User: The target is an Asp23/Gls24 family envelope stress response protein from Thermosipho, possibly one domain of it.

Target sequence: MEFEQGSINISDEVLKEIAFRSFIEILNPEEKDVKKLKKNIEIERTPDDNVIVYVKTVAPYGQSLVEFGKKIMKNISENIQRMTELQVTAVNVSITDVVEKIETAQKEEEE

Starting antibody Fv, with heavy (HC) and light (LC) chains each numbered sequentially: VH: QVQLKQSGAELVRPGASVKLSCKASGYDLTKGYINWLKKRPGQGLEWIARILPSFDSVYYNENFKDKATLTAEKSSSNVYMQLSSLTSEDSAVYFCARLIRVGPGSSIYLLDVWGTGTTVTVSS VL: DIVMTQSQKFMSTSGGDRVSITCKTSQNVKKYVAWFQQKPGQSPKLLIYSASNRHTGVSDRFTGSGSGTEFIFTISYAQSEDLADYFCHQLYNLPYTFGAGTKLELK

In silico complex, binder last:
């Protein structure tokens, strides 16, 4: 981002951190160690310096998967735009499984 | 050395489906995108779709959304494109190509590595 | 969709001469244009990206210039191994689009 006094550059790592924390707020996992879930976030930059976010997640059983995904999309988009003033073109959410309880260790067992 | 190896030529009947494969080697398939493109004689390349395999995230050209389906098998480093309801208009050479970013934070992307191409012939 | 127009379908060379190919875009794509070479029976090879940057391992005989809506690809000393089809390509917006190509032939 360019200004009369100089420039501000917001790294992909910062965008990933904002997206990750925004995602965790919605996912609300029971386990405390959530940092391994950050690999489920990916950032793309467009030519107009807009942001696309990719999220891979499990969803809780018994509720609308579409509404769960929309909550993630909204929270990530709003927080990135509010904190960075960069526009978010899309938040692409991939729901890979439906589970009774949200636990951070589920992806570790598959490896 | 990064390589994309594509499956062999296909001769198919109108109305059938075909599944083309693209096998990546020399890099981690979960890093970056695989794109599919169509080439017919006398015409420019047409971009069909791309997949981000880590996220099973696919973006389709509107003109191909009812024709092509992309999937990935990460364990074998394969990406697949299924073409359905084939017609003579689908006879072409189909390429897969890797899309990567020039560097961290860049909005500049490259189609830097291309597969060998798969010729599909729809006989009628 | 962004239309990529290469008005020259064919160009001839006697060898050793300078060849320039023009690509025009239907809208402003800033610098997000690449150039490819394709020989018969082969896959495309990336030569130039971001309008003017040579891809790794590409001869300095190949150069690119332009921005916005007009781009030029130049071969400074055309050689027999340069006989091929050359395409422009935009990476500004999806769907990605390509020029129809210019075939460089021996005179």
């Amino acid at each position: 981002m360019e200004f009369e006094q100089g420039s501000i550059n917001i790294s992909d790592e910062v965008l990933k951190e904002i997206a990750f924390r925004s995602f965790i707020e919605i996912l609300n996992p029971e386990e405390k160690d959530v940092k391994k879930l950050k690999k489920n976030i990916e950032i793309e930059r467009t030519p107009d310096d807009n942001v696309i976010v990719y999220v891979k997640t499990v969803a809780p059983y018994g509720q609308s998967l579409v509404e769960f995904g929309k909550k993630i999309m909204k929270n990530i988009s709003e927080n990135i735009q509010r904190m960075t003033e960069l526009q978010v073109t899309a938040v692409n959410v991939s729901i890979t499984d439906v589970v009774e309880k949200i636990e951070t260790a589920q992806k570790e067992e598959e490896e | 050395q990064v390589q994309l190896k594509q499956s062999g030529a296909e001769l198919v009947r109108p109305g059938a489906s075909v599944k083309l494969s693209c096998k990546a080697s020399g890099y981690d398939l979960t890093k970056g995108y695989i794109n599919w493109l169509k080439k017919r004689p006398g015409q420019g390349l047409e971009w069909i779709a791309r997949i981000l395999p880590s996220f099973d995230s696919v973006y389709y050209n509107e003109n191909f959304k009812d024709k092509a389906t992309l999937t990935a098998e990460k364990s074998s480093s394969n990406v697949y494109m299924q073409l359905s309801s084939l017609t003579s208009e689908d006879s072409a050479v189909y390429f897969c190509a890797r899309l990567i970013r020039v560097g961290p934070g860049s909005s500049i992307y490259l189609l830097d590595v291309w597969g060998t191409g798969t010729t599909v012939t729809v006989s009628s | 969709d962004i239309v990529m127009t290469q008005s020259q379908k064919f160009m001839s060379t006697s060898g050793g001469d300078r060849v320039s190919i023009t690509c025009k875009t239907s809208q402003n794509v800033k610098k997000y244009v690449a150039w490819f070479q394709q020989k018969p029976g082969q896959s495309p090879k990336l030569l130039i990206y971001s309008a003017s940057n040579r891809h790794t391992g590409v001869s300095d005989r190949f150069t690119g210039s332009g921005s916005g809506t007009e781009f030029i690809f130049t071969i400074s000393y055309a050689q027999s191994e340069d006989l091929a089809d050359y395409f422009c390509h935009q990476l500004y917006n999806l769907p990605y689009t390509f020029g129809a190509g210019t075939k460089l032939e021996l005179k």

Reply: All structures and binding effects described here are computed predictions, not laboratory measurements.

User: HC F55 rests on target N40, I41, E42, Y54, V55 and K56, while HC Y109 only grazes E44 and R45. Does HC F55L+Y109K reduce binding?

Reply: Yes, predicted binding drops sharply, so the starting design remains the incumbent. The variant has no reliable docking position, which leaves its contacts unknown. Losing the broad phenylalanine ring may matter, but either change could be responsible.

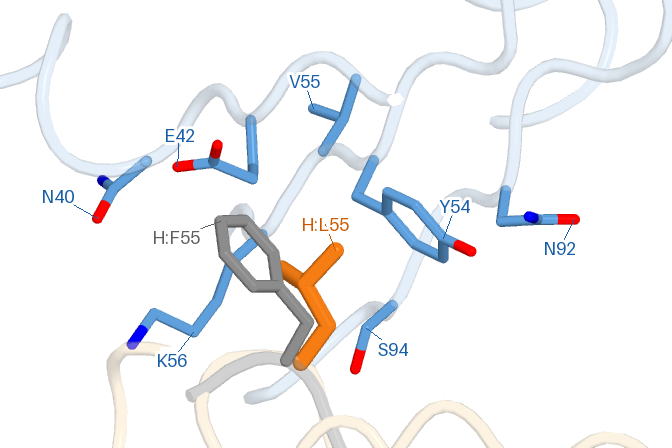
HC F55L overlaid on the earlier pose near target N40, Y54 and K56, with the old side chain gray, the new one orange and target residues blue. Throughout, dashed lines are the polar contacts of just the one model drawn; a bond that most other predictions lack is treated as absent in the text.

User: HC S54 makes a backbone hydrogen bond to target K56, and HC S57 touches target Y54. Is HC S54W+S57N tighter, looser or the same?

Reply: Tighter, as modelled, and it becomes the incumbent. HC W54 keeps the backbone bond, lies against target K39, K56 and E109, and hydrogen-bonds to N40 and the K39 backbone. HC N57 still touches target Y54. The large indole plausibly covers surface that serine cannot reach, though the two changes are not separated.

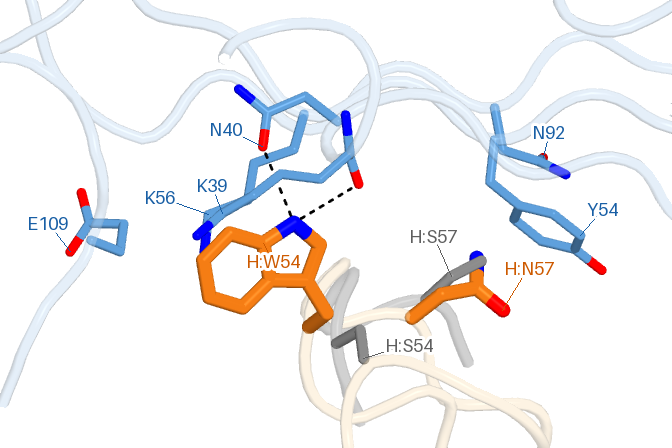
HC S54W+S57N with target K39, N40, Y54, K56 and E109.

User: LC Y32 sits against target P47. Characterise the binding outcome of LC Y32F.

Reply: Predicted binding is essentially unchanged, and the incumbent stays. Phenylalanine keeps the P47 contact, while HC W54 loses touch with target E109. Aromatic rings stack well on proline, so the ring probably matters more here than the hydroxyl.

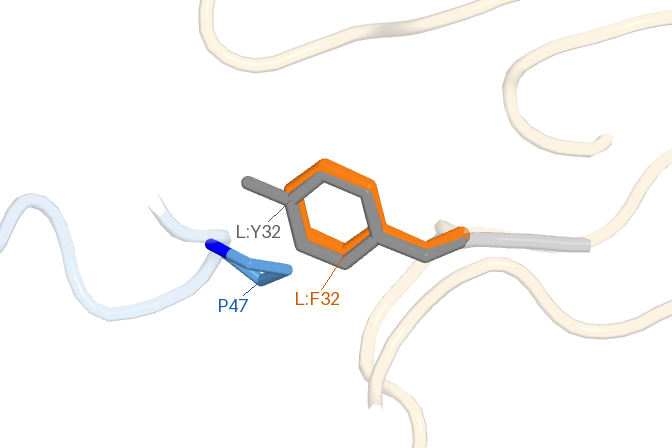
LC Y32F beside target P47.

User: HC F55 covers target N40 to E42 and Y54 to K56, with a backbone hydrogen bond to S94. LC Y92 touches target P47 and hydrogen-bonds to D48. Does HC F55W+LC Y92R retain, exceed or fall short of the incumbent's binding?

Reply: It falls far short in the prediction. HC W55 loses target V55 and S94, and neighbouring HC W54 loses K39 and N40. LC R92 forms a salt bridge with target D48 but gives up P47. Adjacent tryptophans may crowd each other, although the LC change could also be costly.

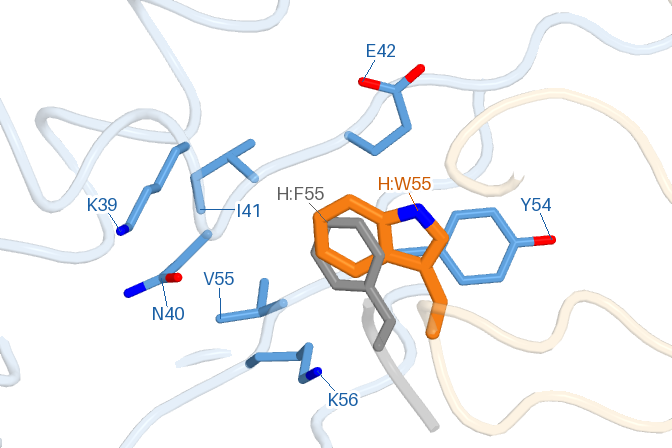
HC F55W among target K39 to E42 and Y54 to K56.

User: HC S107 lies against target R45. Is binding gained or reduced with HC S107K?

Reply: Neither, by the prediction, so the change is not kept. Lysine still touches target R45 and adds a salt bridge to D49, while HC W54 loses target E109. An exposed charge pair may barely repay the cost of shedding water and immobilising a flexible side chain.

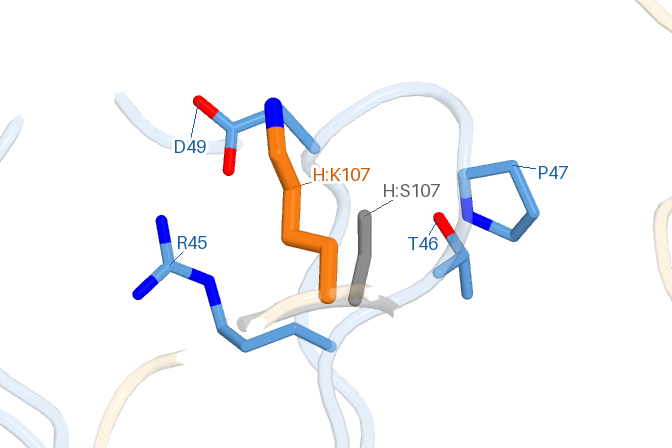
HC S107K near target R45 and D49.

User: HC T30 has no stable target contact, and HC F55 spans target N40 to E42 and Y54 to K56, bonding to S94 through its backbone. Would HC T30S+F55L outcompete the incumbent?

Reply: No, it is expected to lose by a wide margin. HC S30 just brushes target E42. HC L55 retains only target N40, E42 and Y54, and HC W54 loses packing against K56 and E109. Leucine's smaller, nonplanar side chain is the likelier cause, though it is not tested alone.

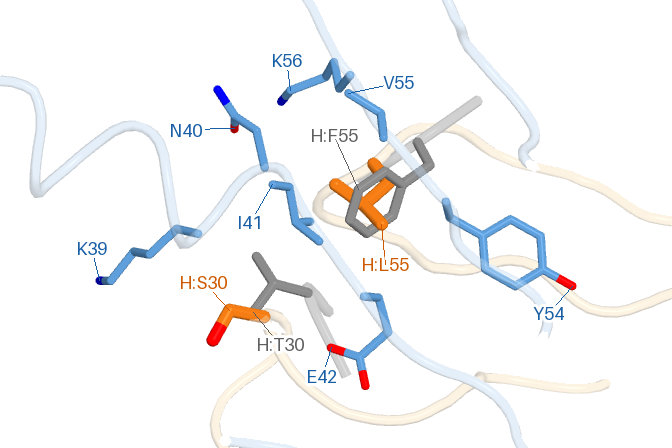
HC T30S+F55L with target K39 to E42 and Y54 to K56.

User: HC P104 makes no lasting contact with the target. Does HC P104D reduce binding?

Reply: No, it increases predicted binding, and this variant is the new incumbent. Aspartate settles against target S11 and D12 and hydrogen-bonds to the D12 backbone. Target D12 lies at the start of a helix, where free backbone NH groups suit a carboxylate. That may outweigh the repulsion between the two nearby acids.

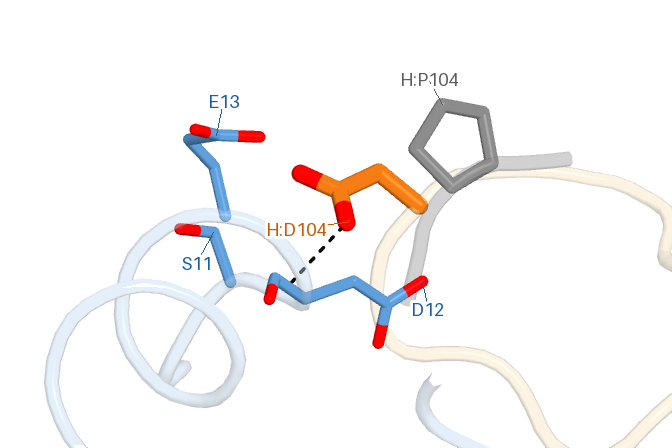
HC P104D beside target S11, D12 and E13.

User: HC L52 touches target Y54, and HC G105 makes a backbone hydrogen bond to target D12. What is the verdict on HC L52Y+G105P: tighter, looser or the same?

Reply: Tighter in the model, so both changes enter the incumbent. HC Y52 keeps the target Y54 contact, and HC P105 trades the backbone bond for packing against target I10. HC W54 exchanges its K39 contacts and N40 hydrogen bond for packing along target N40, I41 and E42. Proline may stiffen the loop and tyrosine may offer a broader face, but neither can be credited alone.

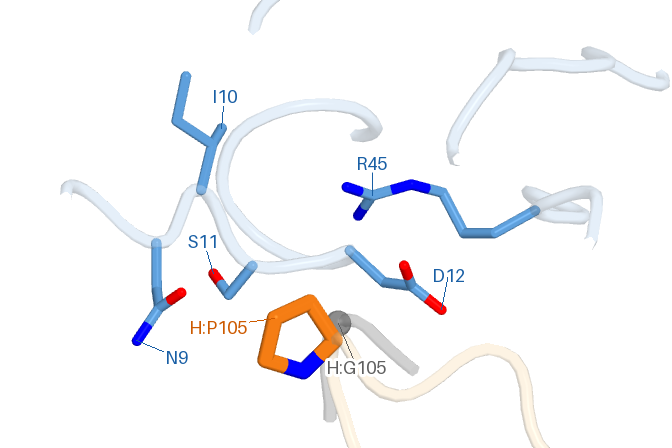
HC G105P near target I10, S11 and D12.

User: HC D104 touches target S11 and D12 and bonds to the D12 backbone, despite the like charges. How would you characterise binding with HC D104Q?

Reply: Impaired, according to the prediction, so aspartate stays. Glutamine only skims target D12, and HC W54 loses its contact with target Y54. Removing the repulsion apparently does not make up for the lost hydrogen bond, which supports a short acceptor at this helix end.

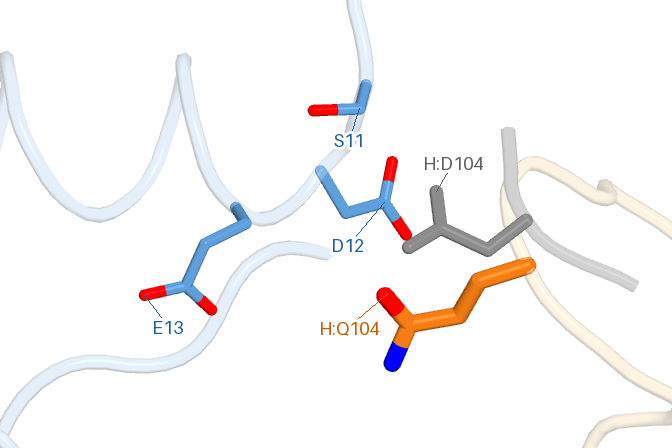
HC D104Q next to target S11, D12 and E13.

User: HC R101 forms a salt bridge with target D12. Determine whether HC R101D retains, exceeds or falls short of the incumbent's binding.

Reply: Its computed binding falls short. Aspartate puts a like charge near target D12, and the LC loses its polar bonds to target P47 and D48, although the HC gains hydrogen bonds to E44 and R45. Unlike HC D104, this acid gains no bond of its own, so swapping attraction for repulsion likely explains the loss.

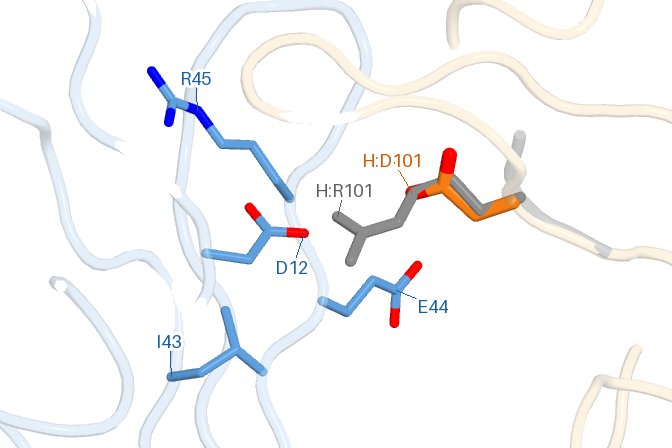
HC R101D with target D12, E44 and R45.

User: HC F55 now lies on target Y54, K56, N92, V93 and S94, and LC K30 forms a salt bridge with target D48. Is binding gained or reduced with HC F55Q+LC K30N?

Reply: Greatly reduced, the model suggests. HC Q55 hydrogen-bonds to the backbone of target V55 and N92 but no longer packs against K56 or V93. LC N30 has no persistent contact. The new bonds seem a poor exchange for a ring and a salt bridge, whose separate costs are unknown.

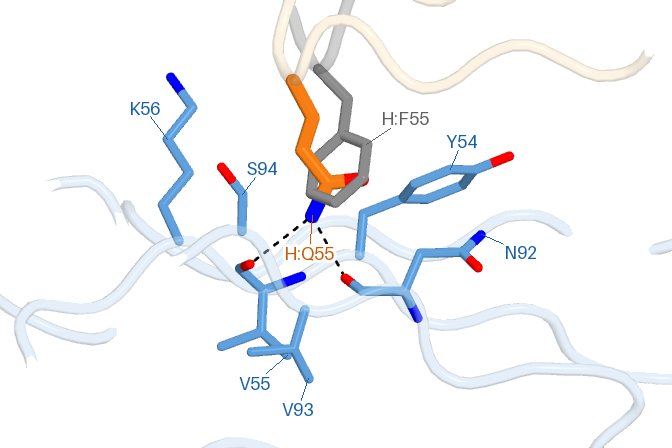
HC F55Q against target Y54 to K56 and N92 to S94.

User: Would HC F55G, which removes the ring lying across target Y54, K56 and N92 to S94, outcompete the incumbent?

Reply: No, it would plausibly lose badly, as predicted binding is far weaker. Glycine makes only a backbone hydrogen bond to target S94, and added contacts from HC Y33, Y52 and N57 do not compensate. This single change isolates the position, suggesting that the ring's packing across the target's strands is central, though glycine may also loosen the loop.

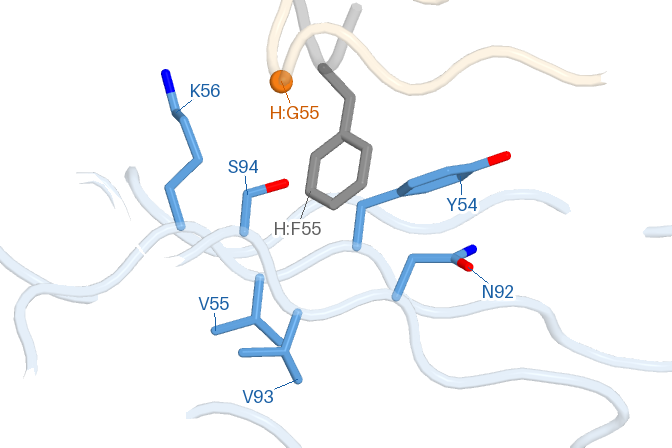
HC F55G facing target Y54, K56 and N92 to S94.

User: HC Y33 hydrogen-bonds to target E44, and HC Y109 to the backbone of target R45. Does HC Y33S+Y109L reduce binding?

Reply: Yes, the predicted loss is large. Neither new residue holds a target contact, the binder shifts, and HC W54 moves from target N40, I41 and E42 toward K39. Serine is probably too short and leucine lacks a hydroxyl, so the tyrosines may help position the antibody, in unknown shares.

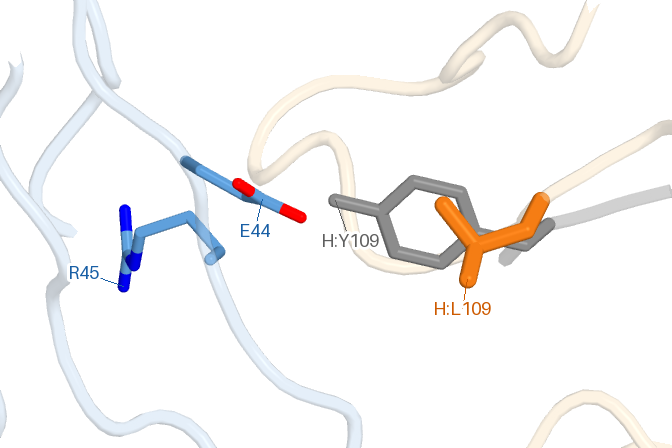
HC Y109L near target E44 and R45.

User: HC F55 covers target Y54, K56 and N92 to S94, while HC D104 engages target S11 and D12. Give a verdict on HC F55L+D104L: tighter, looser or the same?

Reply: Much looser, as computed. No dependable pose emerges, so there are no contacts to interpret. One leucine replaces an aromatic ring and the other a hydrogen-bonding carboxylate, and both losses could contribute.

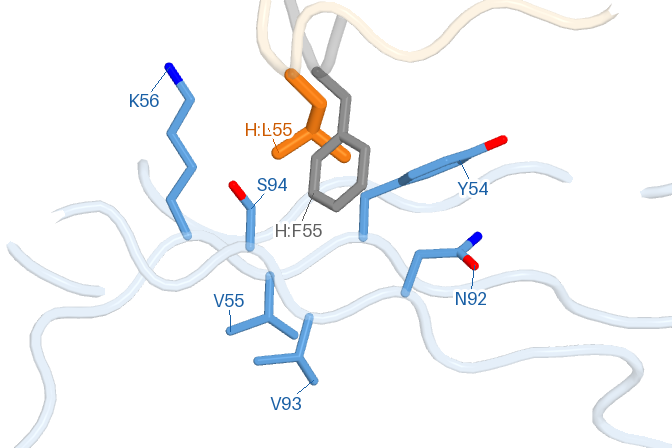
HC F55L with target Y54 to K56 and N92 to S94.

User: HC W54 lies along target N40 to E42, Y54 and K56, with a backbone bond to K56. HC N57 hardly reaches target Y54. Characterise the binding outcome of HC W54S+N57A.

Reply: Predicted binding is impaired. HC S54 only grazes target K56, while HC A57 touches target Y54 and N92. HC F55 moves from target N92 to S94 toward N40 and E42. This suggests that the indole lets the two rings cover separate patches, although the change at HC 57 may contribute.

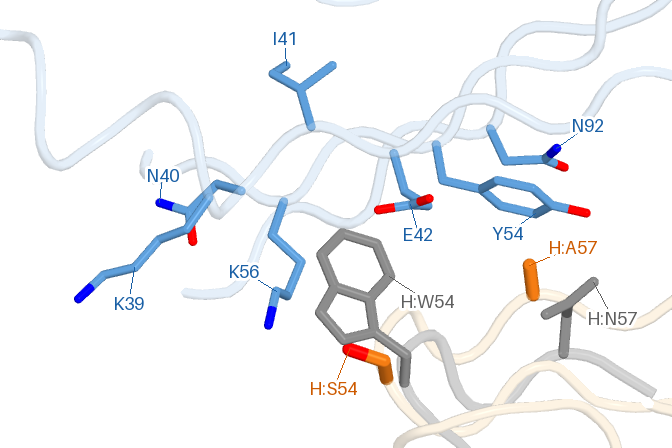
HC W54S+N57A near target N40 to E42, Y54, K56 and N92.

User: HC Y52 rests on target Y54, and HC R101 pairs with target D12. Does HC Y52R+R101H retain, exceed or fall short of the incumbent's binding?

Reply: It is predicted to fall short. HC R52 still touches target Y54, but HC H101 has no stable contact, and HC W54 leaves target N40 to E42. Shorter, mostly neutral histidine is likely a poor partner for D12, consistent with the aspartate result, but the Y52R change may share responsibility.

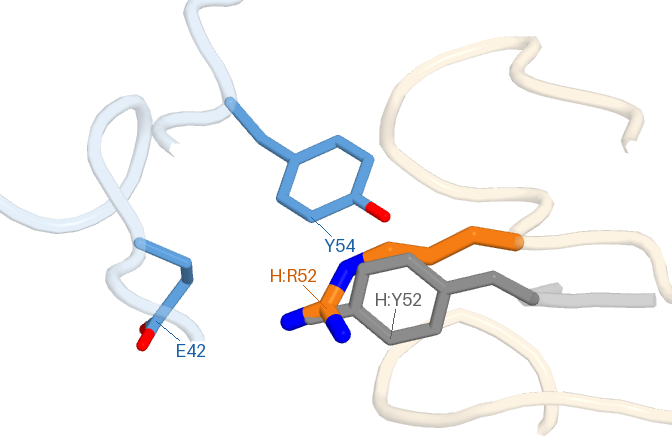
HC Y52R beside target E42 and Y54.

User: Which design is best overall, and what does this target want from a binder?

Reply: The best carries HC L52Y+S54W+S57N+P104D+G105P. It has a confidently modelled interface and far better predicted binding than the start.

Final sequence: VH: QVQLKQSGAELVRPGASVKLSCKASGYDLTKGYINWLKKRPGQGLEWIARIYPWFDNVYYNENFKDKATLTAEKSSSNVYMQLSSLTSEDSAVYFCARLIRVGDPSSIYLLDVWGTGTTVTVSS VL: DIVMTQSQKFMSTSGGDRVSITCKTSQNVKKYVAWFQQKPGQSPKLLIYSASNRHTGVSDRFTGSGSGTEFIFTISYAQSEDLADYFCHQLYNLPYTFGAGTKLELK

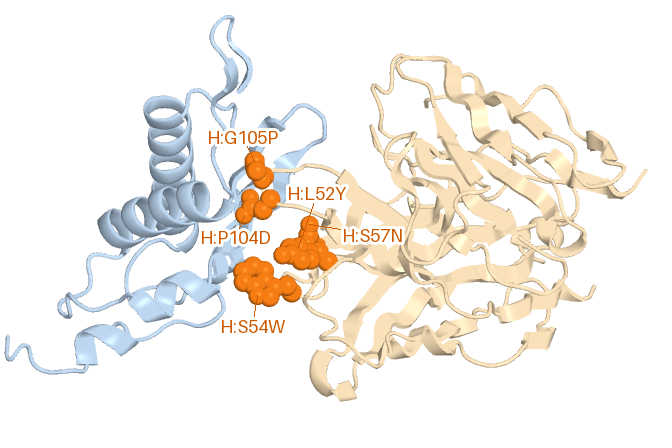
The whole final complex, with the target pale blue, the binder pale orange and side chains that differ from the start as orange spheres.

The predictions favor aromatic cover of the target's strands. HC F55, over target Y54, K56 and N92 to S94, has the strongest support, since every variant replacing it fares much worse. HC W54 along target N40 to E42 and HC Y52 on target Y54 extend that cover, though each arrives with a second change.

Around target D12, they favor a long cation at HC 101 and a short hydrogen-bond acceptor, aspartate, at HC 104, with HC P105 against target I10. They also favor keeping the tyrosines HC Y33 and Y109, which bond to target E44 and the R45 backbone. HC R50 pairs with E44 but is untested.

At the target's P47 and D48 loop, either tyrosine or phenylalanine serves at LC 32. LC K30 and Y92 bond to D48 and are sensible to retain, although neither is changed alone.

The predictions argue against replacing HC F55, removing the positive charge at HC 101, or assuming that an extra salt bridge, such as the one from HC K107, strengthens binding.